# Side-chain replacements in an antibody Fv modelled against a DUF2526 domain-containing protein

A proline in a short loop between two helices marked the site on the target, a DUF2526 domain-containing protein. All structures and binding effects described here were predicted by a model, and none was measured.

Target sequence: MSHLEEVVTRVDAAIKESVIAHMNELLVELSNDPELSREDRYTQQQRLRNTIAHHGRHHQEEVEARREQLTKNGTIL

Starting Fv: VH: EVQLQQSGAELVRAGSSVKMSCKASGYTFTKYLMNWVKQRPGQGLEWIGYIYPKNDYTKYNEKFKGKTTLTVDKSSSTAYMQLRSLTSEDSAVYFCARSLNLEDDWAMAYWGQGTTLTVSS VL: DIQMTQTTSSLSASLGDRVTISCRASQDVKKFLNWYQQKPDGTVSLLIYYASKLQSGVPSRFSGSGSGTDYSLTISNLEQEDIATYFCQQDFSSSWTFGGGTKLEIK

Numbering is sequential along each chain; H: and L: denote the binder's heavy and light chains, and target residues are unprefixed. Initially, heavy-chain aromatics surrounded Pro34, while CDR-H3 and the light chain met the helix bearing Arg38, Glu39, Arg41 and Tyr42.

## Round 1: H:Leu33→Val, H:Tyr52→Ile, L:Phe92→Arg

The starting design received valine in place of H:Leu33, which grazed Pro34; isoleucine in place of H:Tyr52, which packed against it; and arginine in place of L:Phe92, which lay against Arg38 and Glu39 and formed backbone hydrogen bonds with both. By the model's reckoning, this variant was a far weaker binder. No reliable pose emerged. Losing two rings and adding positive charge near Arg38 may both have contributed.

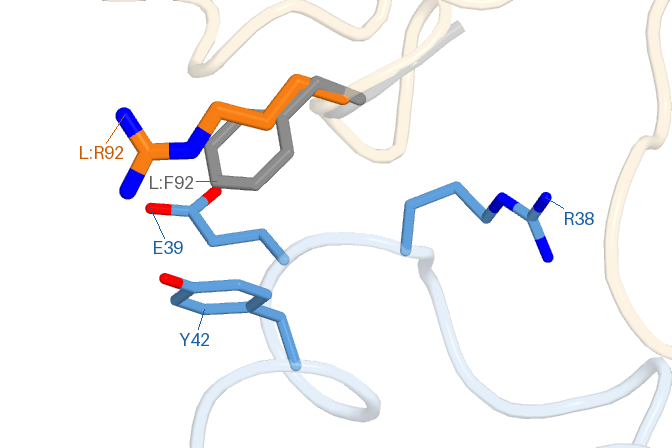
Arginine in place of L:Phe92, overlaid on the earlier pose near Arg38, Glu39 and Tyr42, with the old side chain gray, the new orange and the target blue. Only one of the repeated predictions is pictured each time, with dashes for its possible hydrogen bonds; the text counts only contacts that most of the models share.

## Round 2: H:Tyr50→Phe, H:Tyr57→Ala

Phenylalanine replaced H:Tyr50, which hydrogen-bonded to the Pro34 backbone, and alanine replaced H:Tyr57, which covered Pro34 and Glu35. Predicted affinity fell sharply. The complex could not be placed confidently, perhaps because the loop lost a hydroxyl partner and an aromatic cover together.

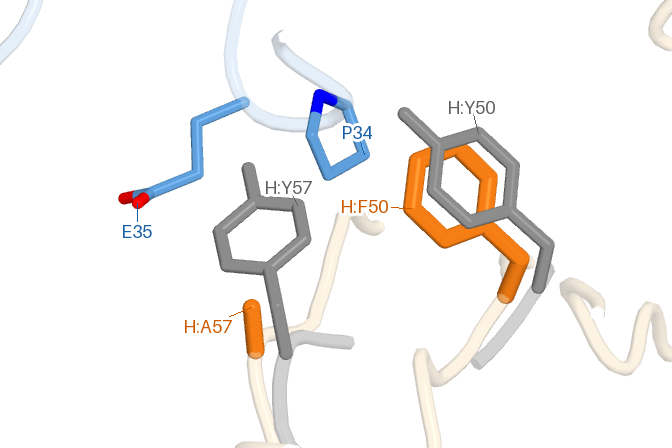
Phenylalanine at H:50 and alanine at H:57, with Pro34 and Glu35.

## Round 3: H:Trp106→Tyr, L:Asp91→Glu, L:Phe92→Trp

Tyrosine replaced H:Trp106, which packed against Pro34, Arg38 and Arg41; glutamate replaced L:Asp91, which scarcely reached Arg38; and tryptophan replaced L:Phe92, beside Arg38 and Glu39. The computed strength of binding grew, and this variant became the current lead.

H:Tyr106 hydrogen-bonded to Arg41 and the Asp33 backbone. L:Glu91, one methylene longer than aspartate, formed a salt bridge with Arg38. L:Trp92 extended its packing to Tyr42, retaining the backbone bond to Glu39 only. This round alone could not apportion the gain.

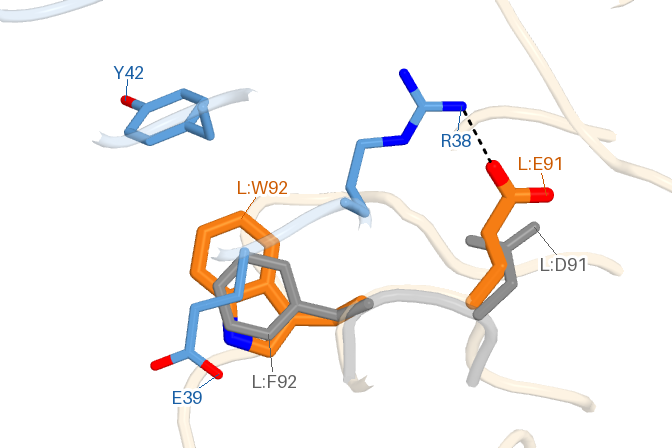
Glutamate at L:91 and tryptophan at L:92, with Arg38, Glu39 and Tyr42.

## Round 4: H:Tyr52→Phe

With phenylalanine in place of H:Tyr52, which rested on Pro34, predicted binding stayed about level, and the lead was retained. Phenylalanine made the same contact, suggesting that the hydroxyl added little.

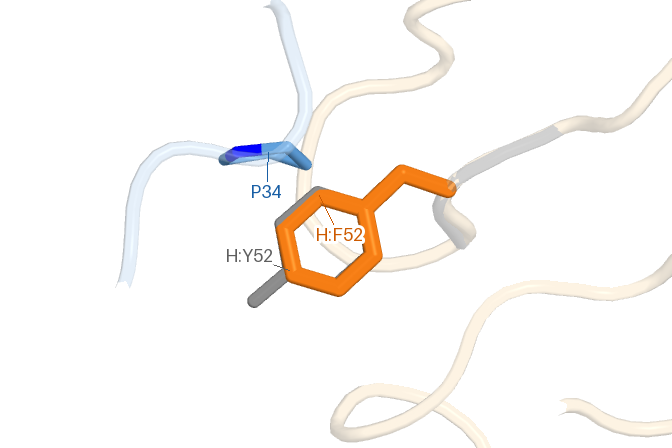
Phenylalanine at H:52 beside Pro34, with the earlier binder overlaid.

## Round 5: H:Tyr106→Lys

Lysine was introduced in place of H:Tyr106, the hydrogen-bond partner of Asp33 and Arg41. The model judged this variant a much weaker binder than the current lead and gave no dependable pose. A flexible cation probably made a poor substitute for a ring beside Arg38 and Arg41.

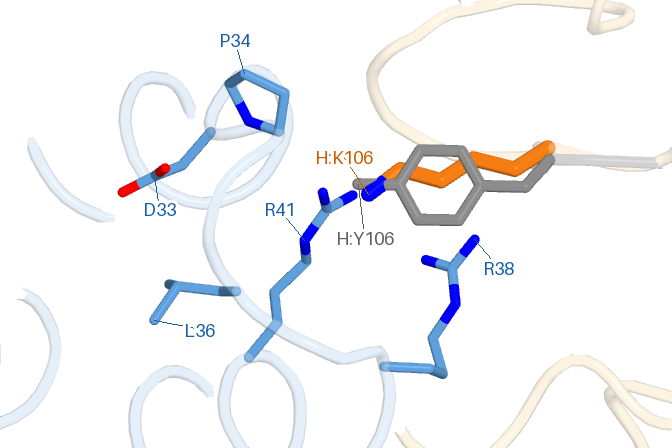
Lysine at H:106, overlaid on the earlier pose near Asp33, Pro34, Arg38 and Arg41.

## Round 6: H:Asp105→Glu, L:Ser93→His

The binder was modified with glutamate in place of H:Asp105 and histidine in place of L:Ser93, residues that only brushed Arg38 and Ser37, respectively. Modelled affinity fell steeply, and the pose was uncertain. Such slight original contacts did not explain the loss, although both replacements added bulk.

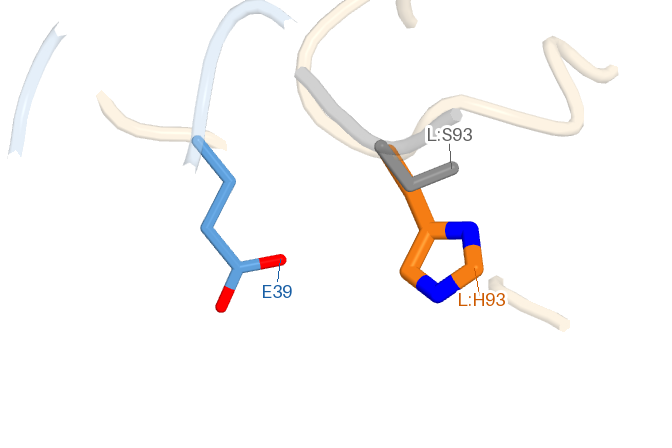
Histidine at L:93, overlaid on the earlier pose near Glu39.

## Round 7: H:Leu102→Phe, L:Ser93→Asp

Phenylalanine replaced H:Leu102, which packed against Asn32 and Pro34 and bonded to Arg41 through its backbone. Aspartate replaced L:Ser93, at the edge of Ser37. Predicted binding strength shrank greatly, with no trustworthy pose. Crowding at H:102 or repulsion between L:Asp93 and Glu39 could have been responsible.

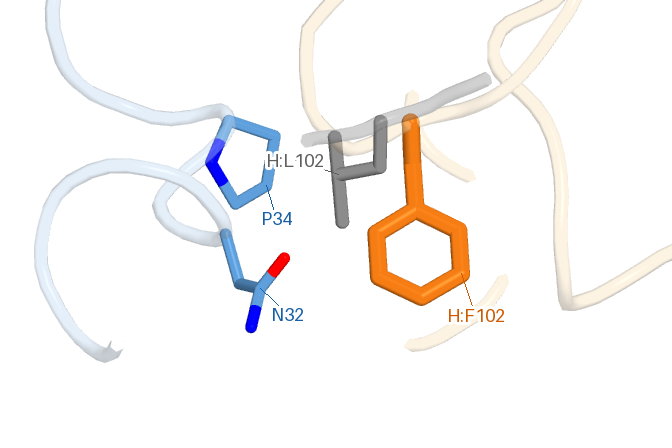
Phenylalanine at H:102, with Asn32 and Pro34.

## Round 8: H:Asp104→Glu, L:Phe32→Leu

Glutamate replaced H:Asp104, whose backbone bonded to Arg38, and leucine replaced L:Phe32, which packed against that arginine. Computed binding went down. Both contacts survived, but the H:Leu102 backbone bond to Arg41 disappeared. Leucine may have covered Arg38 less well than a flat ring, or glutamate may have disturbed CDR-H3.

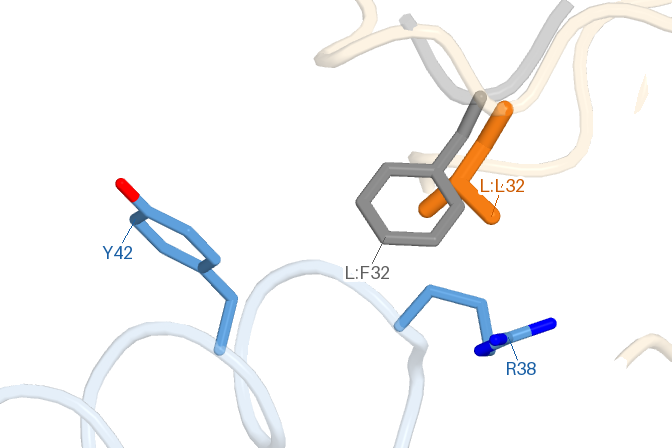
Leucine at L:32, with Arg38 and Tyr42.

## Round 9: H:Tyr106→Phe

Phenylalanine in place of H:Tyr106 removed the hydroxyl from the residue that bonded to Asp33 and Arg41. By the model's estimate, the variant bound about as well as the current lead, which was kept. Packing against Arg38 and Arg41 replaced the hydrogen bonds, implying that the ring mattered more than its hydroxyl.

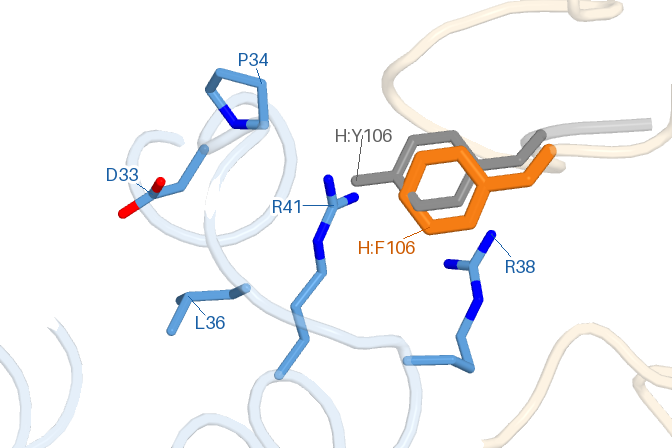
Phenylalanine at H:106, with Asp33, Pro34, Arg38 and Arg41.

## Round 10: H:Tyr57→Trp, H:Leu102→Gln, L:Phe32→Thr

This round combined tryptophan in place of H:Tyr57, then against Glu35; glutamine in place of H:Leu102, against Asn32 and Pro34; and threonine in place of L:Phe32, against Arg38. Predicted affinity dropped markedly. No convincing pose was found, and disrupted packing at any of the three positions could have been the cause.

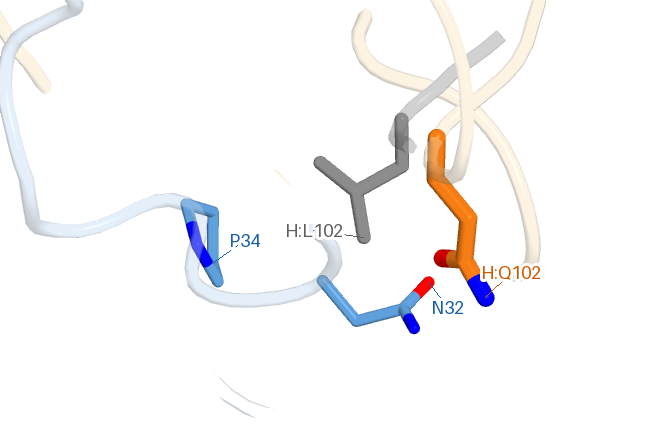
Glutamine at H:102, overlaid on the earlier pose near Asn32 and Pro34.

## Round 11: L:Trp92→Phe

Phenylalanine was restored in place of L:Trp92, which spanned Arg38, Glu39 and Tyr42. Modelled binding strength shrank. The backbone bond to Arg38 returned, but Tyr42 packing was lost, suggesting that the larger ring's reach was worth more.

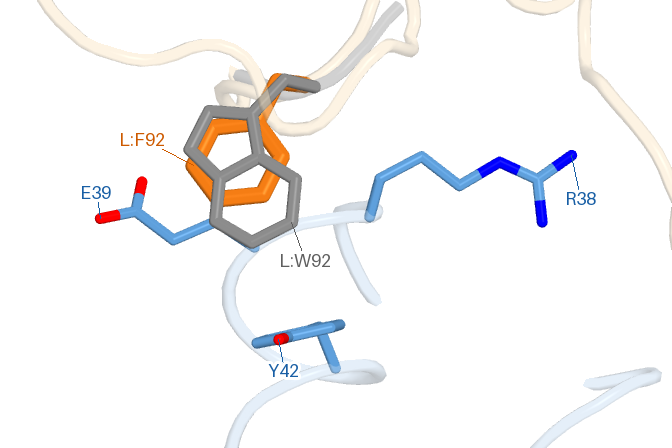
Phenylalanine at L:92, with Arg38, Glu39 and Tyr42.

## Round 12: H:Tyr106→Trp

With tryptophan back in place of H:Tyr106, the partner of Asp33 and Arg41, predicted binding went up, making this the current lead. The indole packed against Asp33, Pro34 and Arg41, and L:Phe32 reached Tyr42, while H:Leu102 lost its Pro34 contact and Arg41 bond. Broad aromatic packing apparently outweighed tyrosine's hydrogen bonds, so the gain in round 3 probably came from the light chain.

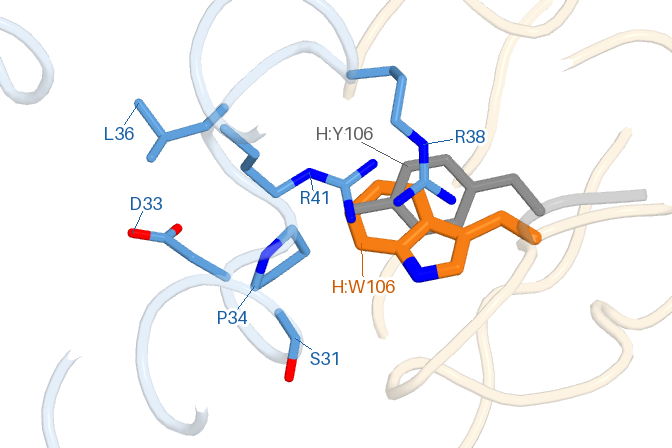
Tryptophan at H:106, with Asp33, Pro34, Arg38 and Arg41.

## Round 13: H:Leu102→Gly, H:Asp105→Ser

Glycine replaced H:Leu102, now packing only against Asn32, and serine replaced H:Asp105, which skimmed Arg38. The model rated this variant a stronger binder, and it became the current lead. Both new residues merely grazed Arg38, but the H:Glu103 backbone gained a hydrogen bond to it, and H:Trp106 exchanged Asp33 for Asn32. Smaller residues may have let CDR-H3 settle more favorably, although neither was tested alone.

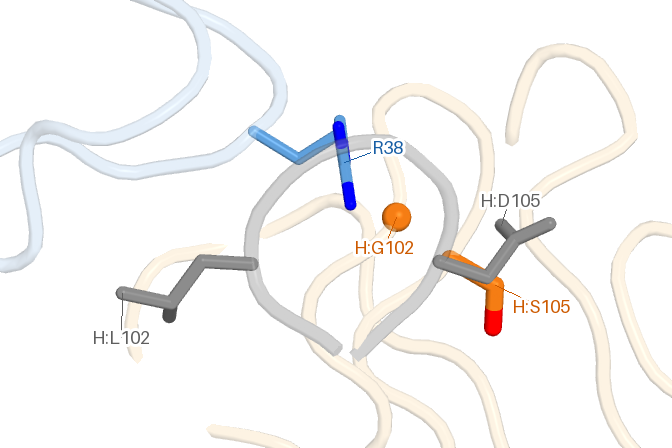
Glycine at H:102 and serine at H:105 near Arg38, with the earlier binder overlaid.

## Round 14: L:Ser94→Tyr

Tyrosine was introduced in place of L:Ser94, which lightly touched Ser37. Computed affinity fell sharply. The tyrosine packed against Leu36 and Ser37 and hydrogen-bonded to the Leu36 backbone, and H:Trp106 regained Asp33, but L:Trp92 lost a backbone bond to Arg38. The added bulk may have displaced CDR-L3, though the contacts hardly explained so large a loss.

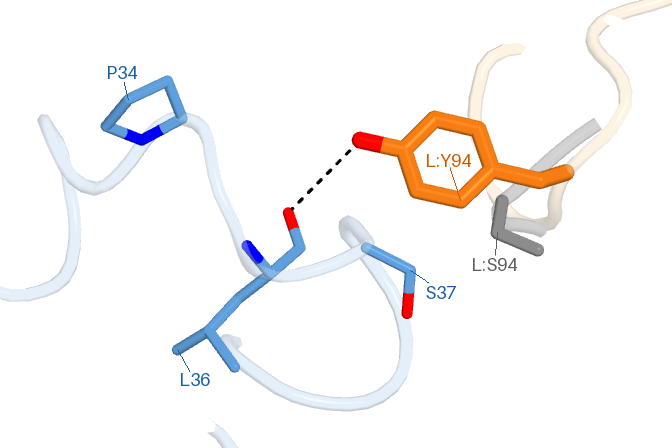
Tyrosine at L:94, with Pro34, Leu36 and Ser37.

## Round 15: H:Asn101→Met

With methionine in place of H:Asn101, which was marginally in contact with Asn32, predicted binding strength persisted essentially unchanged, and the lead was retained. Methionine packed against Asn32 and H:Trp106 touched Asp33 again, but this extra peripheral packing apparently added little.

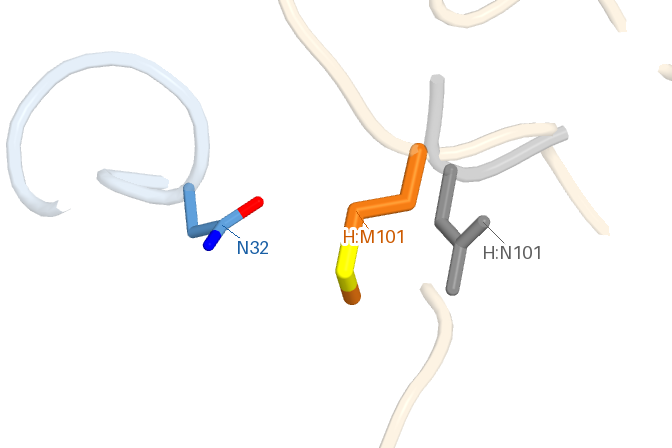
Methionine at H:101, with Asn32.

## The final design and the site's preferences

The round 13 design was the best overall, with a confidently modelled interface and far stronger predicted binding than the start. It carried H:Gly102, H:Ser105, L:Glu91 and L:Trp92.

Final Fv: VH: EVQLQQSGAELVRAGSSVKMSCKASGYTFTKYLMNWVKQRPGQGLEWIGYIYPKNDYTKYNEKFKGKTTLTVDKSSSTAYMQLRSLTSEDSAVYFCARSLNGEDSWAMAYWGQGTTLTVSS VL: DIQMTQTTSSLSASLGDRVTISCRASQDVKKFLNWYQQKPDGTVSLLIYYASKLQSGVPSRFSGSGSGTDYSLTISNLEQEDIATYFCQQEWSSSWTFGGGTKLEIK

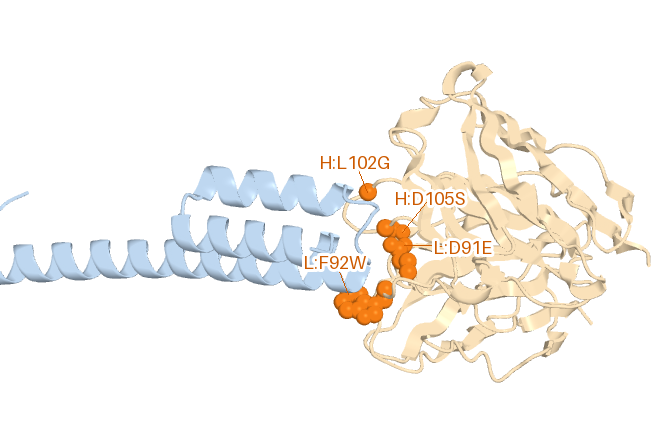
The final complex, with the target pale blue, the binder pale orange and side chains differing from the start as orange spheres.

The predictions favored aromatic cover around Pro34: tryptophan at H:106, tyrosine or phenylalanine at H:52, and the retained H:Tyr57 and H:Tyr50, the latter bonding to the target backbone. On the helix, they favored tryptophan at L:92 across Arg38, Glu39 and Tyr42, alongside L:Phe32. Acidic partners accompanied these rings, L:Glu91 for Arg38 and H:Glu103 for Arg49, although neither was tested separately. Small residues at H:102 and H:105 were favored as a pair.

The predictions disfavored lysine at H:106, a smaller ring at L:92 and tyrosine at L:94. Combinations that removed interface rings or enlarged L:Ser93 also fared poorly, and additional contacts alone did not ensure stronger predicted binding.